The target was an S-adenosyl-L-methionine methyltransferase from Hyphomicrobiales. Its site comprised a short strand, the flanking loops and a neighbouring helical stretch.

Target sequence: MSRLESTINRLIAQKVLLDHVATLIGAREGPVFELGLGNGRTFDHLRQIFPQRDIFAFDRSIRAHAGCIPDAEHMVVGDMRDTLRLVHPRVPGKPVLIHADMGAGDPTADLATREWLSPLVAAWAADDGYVLSDRPLELPGFAELKRPAEAPVSPHILYQKAA

Starting minibinder, 81 residues: GLTFEEKIEKIKQKWEEKLKKAPEEIREEAKRIFNKLSKFSIENAEENYEKLLKGETPLTEEEILKSLEVNLKYDVLSFLQ

Backbone model:
């Protein structure tokens, strides 16, 4: 399979999995965390599927496409090792969804990210809340959920935090 | 009027001064973290201002400075409760 085909499958999987988790969340109250803004593609999709939720984007910089830039109140700039520890005054509660798009493609870097990110994600997630990650996380007390059949093969993993 | 750099410095000084209200036992750590995070926020503001001057962003100067101030505000508020 080509790199182009792998990229297409990854993007389709992201959309399918985000759409799926939105149905699981339903009317439950709570914000959404977008970990990694990048070009803003998935943040833009999150706004469409959650048009009335607070979605907080976390990134070192704002480099998103023009139509995908979060407003100032929802854009958390800085190192996530610090900002995830300090964001409490800014957010209305624990997120019902944490979307982590943090994979670097380098196994050593991805393992290091897993080590520092996992406890922050575990602490932030709402009870019964969901985590969609593009790489494995160490989340004790979470269950890995079955992917919907229409999601193409990708490295994404969907977790749910136990109540 | 003030230059962009002078506006950034005024915003930083405003919020840095408020850190003096943090409890004494955490003040040194709060200052360290504030300096680290403000560096990211200021670099982001400067990068987007350069894009604005080149016509490469829809962000206005006001929106760039607002994003900077909101981030510095909440960085400080995390230590003031």
């Amino acid at each position: 399979m080509s790199r182009l085909e792998s990229t297409i499958n990854r993007l389709i999987a992201q959309k399918v999995l985000l759409d799926h988790v939105a149905t699981l969340i339903g009317a439950r109250e709570g914000p959404v965390f977008e970990l990694g803004l990048g070009n803003g593609r998935t943040f833009d999709h999150l706004r469409q599927i959650f048009p009335q939720r607070d979605i907080f984007a976390f990134d070192r910089s704002i480099r998103a496409h023009a139509g995908c830039i979060p407003d100032a109140e929802h854009m958390v700039v800085g190192d996530m090792r610090d900002t995830l520890r300090l964001v409490h005054p800014r957010v209305p509660g624990k997120p019902v969804l944490i979307h982590a798009d943090m994979g670097a493609g380098d196994p050593t870097a991805d393992l290091a990210t897993r080590e520092w990110l996992s406890p922050l994600v575990a602490a932030w997630a709402a009870d019964d809340g969901y985590v969609l990650s593009d790489r494995p996380l160490e989340l004790p007390g979470f269950a890995e959920l079955k992917r919907p059949a229409e999601a193409p093969v990708s490295p994404h993993i969907l977790y749910q935090k136990a109540a | 009027g003030l230059t962009f750099e002078e506006k950034i410095e005024k915003i930083k000084q405003k919020w840095e001064e408020k850190l003096k209200k943090a409890p004494e036992e955490i003040r040194e750590e709060a200052k360290r973290i504030f300096n680290k995070l403000s560096k990211f926020s200021i670099e982001n503001a400067e990068e987007n201002y350069e894009k604005l001057l080149k016509g490469e962003t829809p962000l206005t100067e006001e929106e760039i400075l607002k994003s900077l101030e909101v981030n510095l505000k909440y960085d400080v508020l995390s230590f003031l409760q």

The target's strand ran through M75, V76 and V77, with I62, I69 and A72 in the preceding loop and L86, P89 and R90 in the helical stretch beyond. The binder faced this surface with helices 2 and 3 and the loop between them. All structures and effects came from comparing computed models of the complex, not from measurement.

In round 1, N44D in binder helix 2 was predicted to be strongly deleterious. Like asparagine, aspartate lay against target S61, I62 and V77 and hydrogen-bonded to the I62 backbone. The contacts therefore did not explain the loss, although partly burying a charge may have been costly.

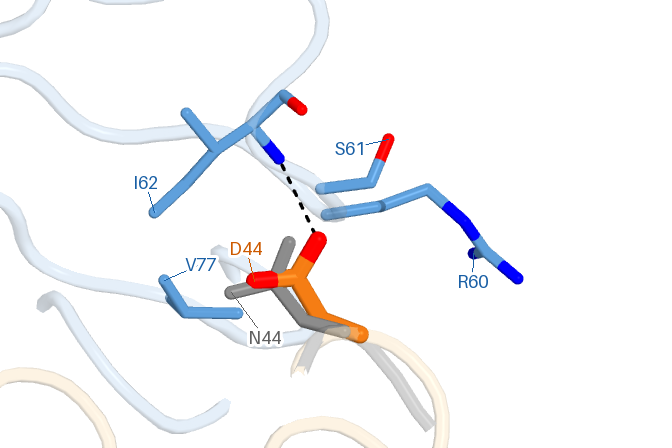
N44D near target S61, I62 and V77, with the old side chain gray, the new one orange and target residues blue. Dashes in these pictures mark polar contacts in a single prediction; only those that persist from model to model count as bonds in the text.

Round 2 tried N44L, also predicted to be severely damaging. The variant could not be placed reliably on the target. Leucine is close to asparagine in size but has no hydrogen-bonding side chain, so both replacements suggested a preference for a neutral, polar group.

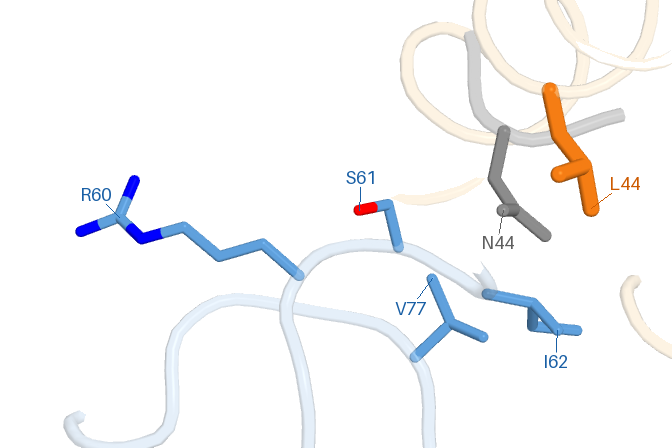
N44L laid onto the earlier design's pose, near target S61, I62 and V77.

N71M, in binder helix 3, was predicted to be highly deleterious in round 3. Asparagine had hydrogen-bonded to target R90 and the backbone of M75 and V77. Methionine gave no dependable binding geometry, plausibly because it could not satisfy the strand's polar backbone groups.

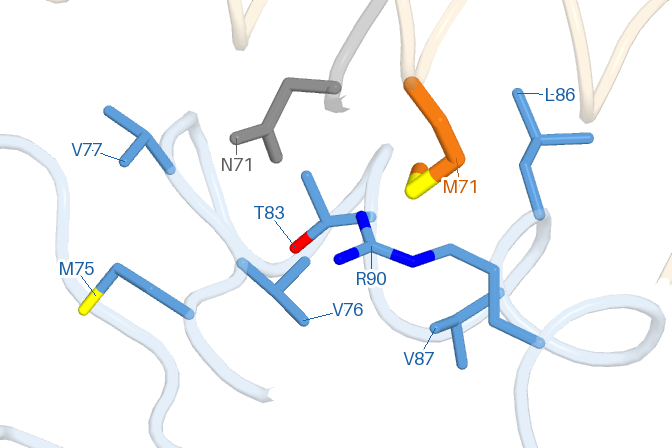
N71M with target M75, V76, V77 and R90.

Round 4 introduced S41W into helix 2, and the predicted effect was severely damaging. Serine had only grazed target V77, and with tryptophan the binder's placement became uncertain. The large, rigid ring may not have fitted.

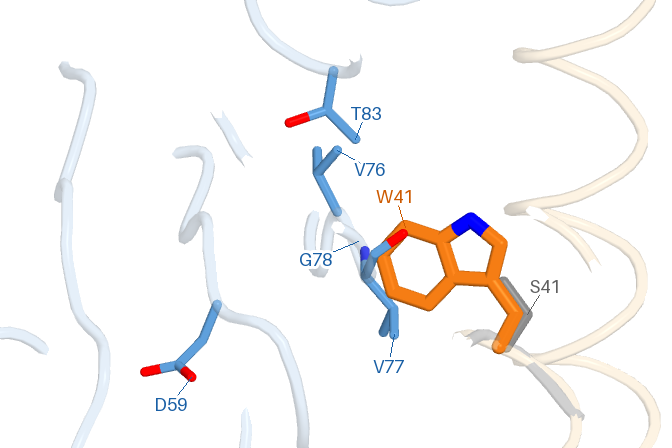
S41W laid onto the earlier design's pose, near target V76, V77 and G78.

In round 5, N71D was predicted to be deleterious. Aspartate formed a salt bridge with target R90 but lost the backbone bonds to M75 and V77, while binder F79 lost contact with target L86. The charge pair apparently could not make up for the amide's hold on the strand.

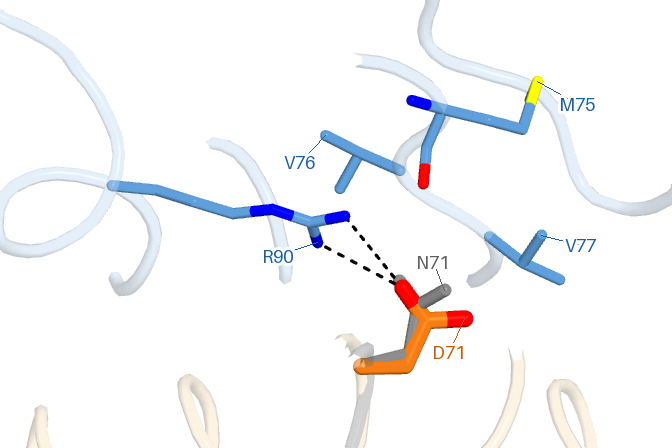
N71D beside target M75, V77 and R90.

The loop replacement L59F was predicted to be strongly damaging in round 6. Both side chains rested against target I69, but neighbouring binder P58 lost its own contact with that residue. The larger ring may have displaced the loop.

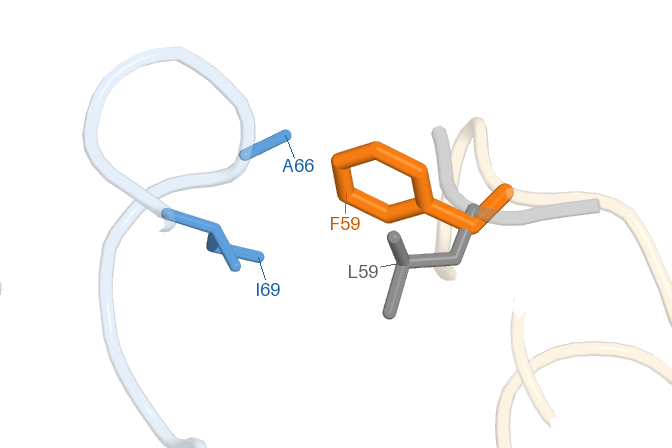
L59F with target A66 and I69.

Round 7 combined Y74F+L77W in helix 3, a pair predicted to be highly deleterious. Y74 had leaned on target P89 and R90, and L77 had brushed P89. The variant had no reliable placement, and the effects of the missing hydroxyl and the added bulk could not be separated.

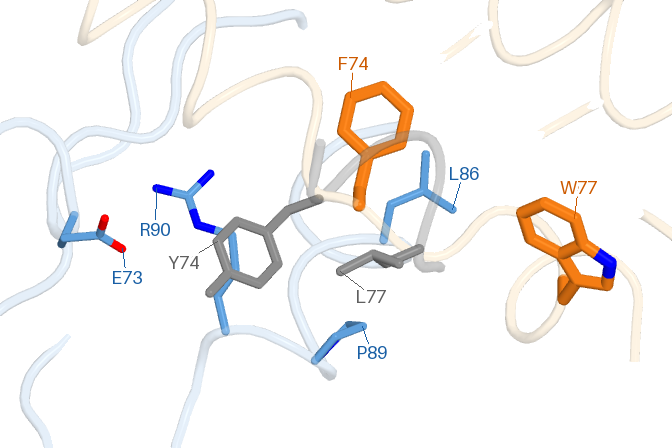
Y74F+L77W near target E73, L86, P89 and R90.

For N71V, in round 8, the prediction was again severely damaging. No trustworthy arrangement emerged with valine, whose branched, nonpolar side chain cannot bond to the target strand. Asparagine both donates and accepts side-chain hydrogen bonds, which probably set it apart from methionine, aspartate and valine.

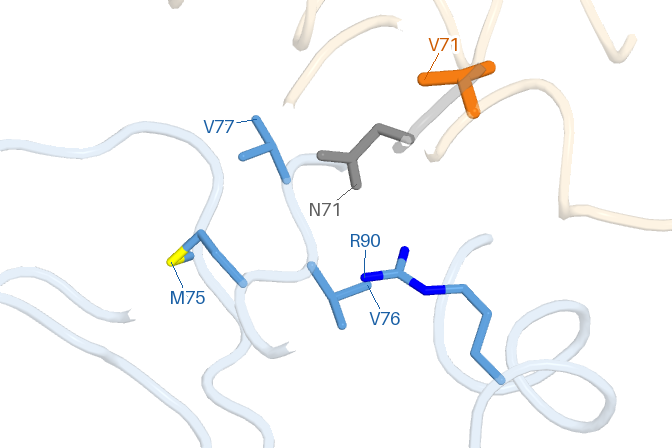
N71V beside target M75, V77 and R90.

K66R in helix 3 was predicted to be neutral in round 9. Lysine had scarcely reached target A72 and E73, whereas arginine formed a salt bridge with E73. Competition from water may have left that bridge worth little. The starting sequence remained the best design so far.

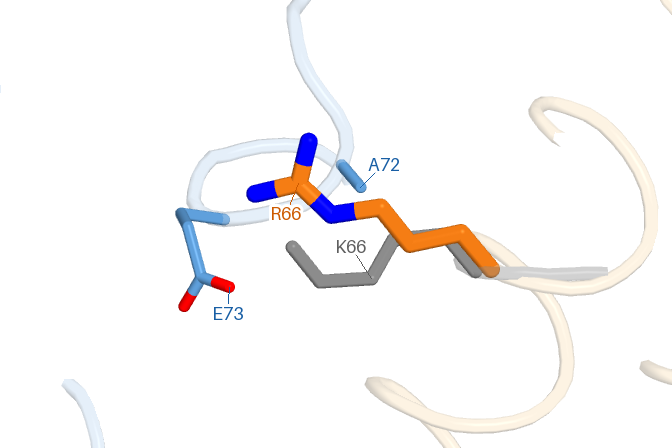
K66R with target A72 and E73.

In round 10, S78A in helix 3 was predicted to be strongly advantageous. Serine had contacted target L86, and alanine reached both L86 and P89. Alanine favors helices, and removing the hydroxyl probably suited this nonpolar patch. S78A was carried forward in the best design so far.

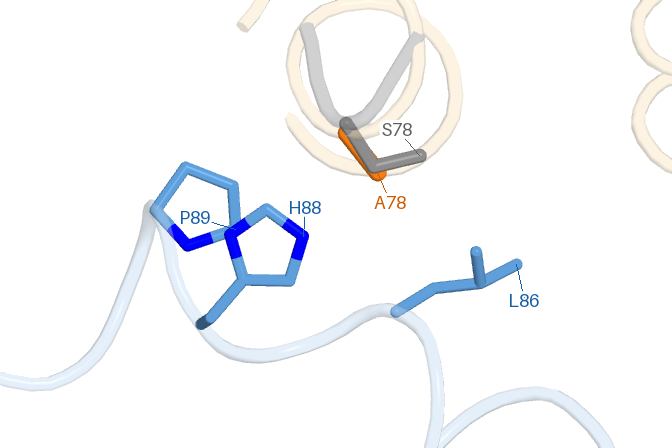
S78A near target L86, H88 and P89.

Round 11 added the adjacent replacement L77F, predicted to be severely deleterious. Leucine by then sat against target P89, but phenylalanine hardly met it, and binder A78 also lost its P89 contact. The ring seemed to spoil the close approach of helix 3.

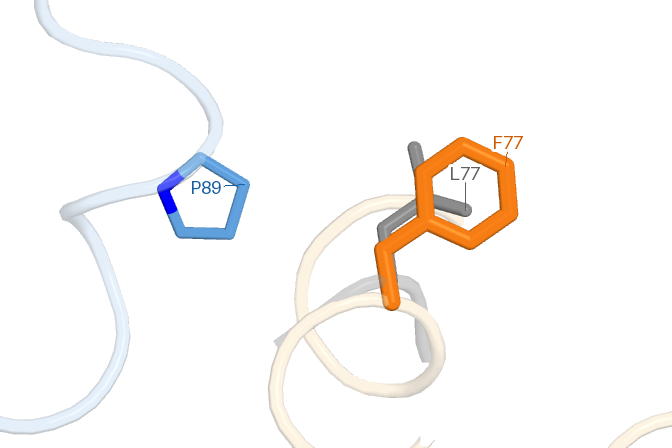
L77F beside target P89.

N48V in helix 2 was predicted to be highly damaging in round 12. Both residues made only marginal contact with target I62, so the contacts left the result unexplained. Lost polarity or valine's poor fit in helices might have contributed.

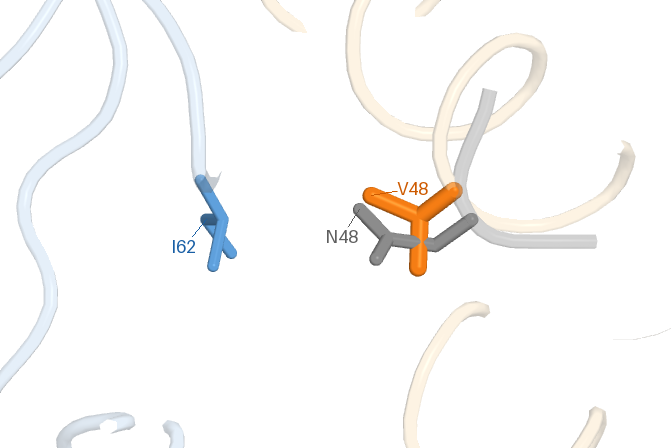
N48V beside target I62.

Round 13 brought I33S, also in helix 2, which was predicted to be deleterious. Contact with target L86 was faint before and after and offered no explanation. Isoleucine may instead have supported the binder's own fold.

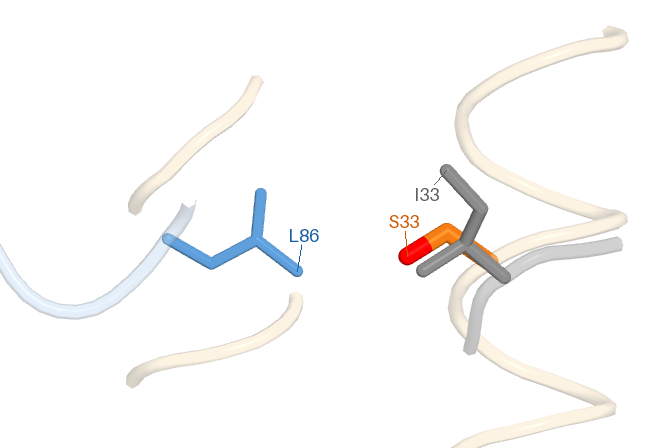
I33S near target L86.

In round 14, S67Y in helix 3 was predicted to be beneficial. Serine had only skimmed target I62 and A72. Tyrosine settled against I62, D71, A72 and M75 and hydrogen-bonded to the P70 backbone, while binder N48 gained a bond to the backbone of target I62. The ring apparently filled unused space while offering a polar tip. S67Y joined S78A in the best design so far.

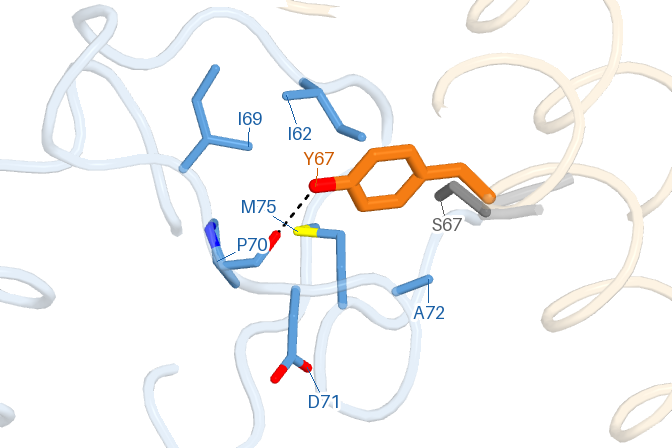
S67Y among target I62, P70, D71, A72 and M75.

Y74I was predicted to be strongly damaging in round 15. Tyrosine had spanned target P89 and R90, whereas isoleucine retained only R90. The shorter, branched side chain presumably could not cover the proline as the flat ring had.

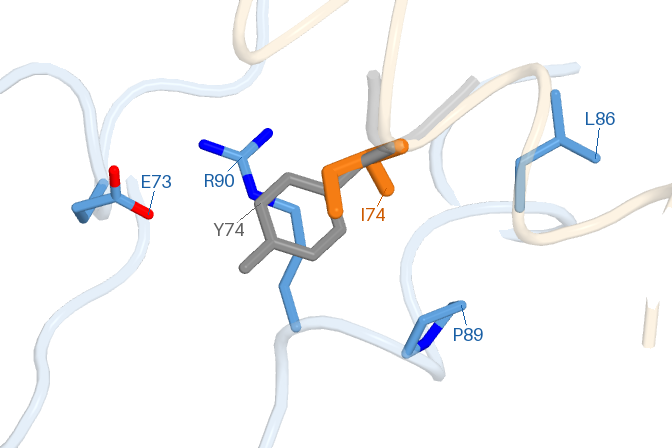
Y74I with target P89 and R90.

Round 16 paired F40Q+S41M in helix 2, and together they were predicted to be advantageous. Phenylalanine had lain across target R60, G78 and D79, while glutamine instead hydrogen-bonded to the D79 backbone. Methionine made fuller contact with target V77 than serine had, and binder N71 gained contact with target V76. A flexible chain may have fitted at position 41 where tryptophan had not, but neither replacement was tested alone, so neither could take the credit. Both were kept.

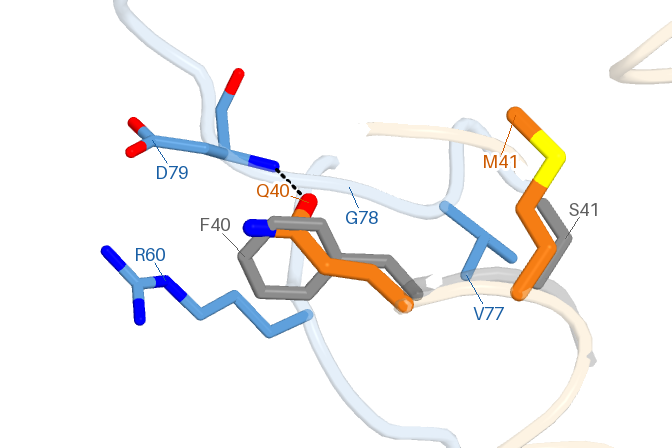
F40Q+S41M near target R60, V77, G78 and D79.

The best design overall carried F40Q+S41M+S67Y+S78A. Together these replacements were predicted to be highly beneficial relative to the start, and the interface was modelled with confidence.

Final sequence: GLTFEEKIEKIKQKWEEKLKKAPEEIREEAKRIFNKLSKQMIENAEENYEKLLKGETPLTEEEILKYLEVNLKYDVLAFLQ

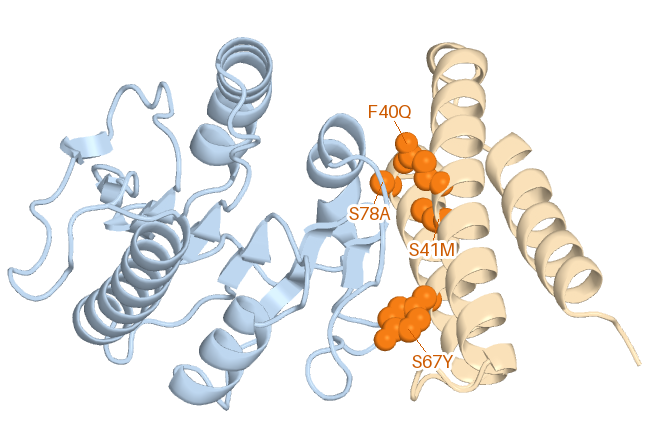
The final complex, with the target pale blue, the binder pale orange and the side chains of F40Q+S41M+S67Y+S78A as orange spheres.

For this target, the predictions favored neutral amides that bonded to its backbone: binder N71 at target M75 and V77, and binder N44 and N48 at target I62. Binder Q40 extended that pattern to target D79, though it was supported only in combination with the flexible, nonpolar M41 against target V77.

Around these bonds, the predictions favored closely fitted side chains. Tyrosine at binder position 67 suited the space by target I62, A72 and M75, and binder L59 suited target I69. The target's L86, P89 and R90 patch was best matched by tyrosine at binder position 74, leucine at 77 and a small alanine at 78, while isoleucine was preferred to serine at 33. An extra salt bridge from position 66 brought no predicted gain. The changes to avoid were acidic or nonpolar substitutes for the backbone-binding asparagines, loss of the ring at 74, and bulky aromatic replacements at 41, 59 and 77.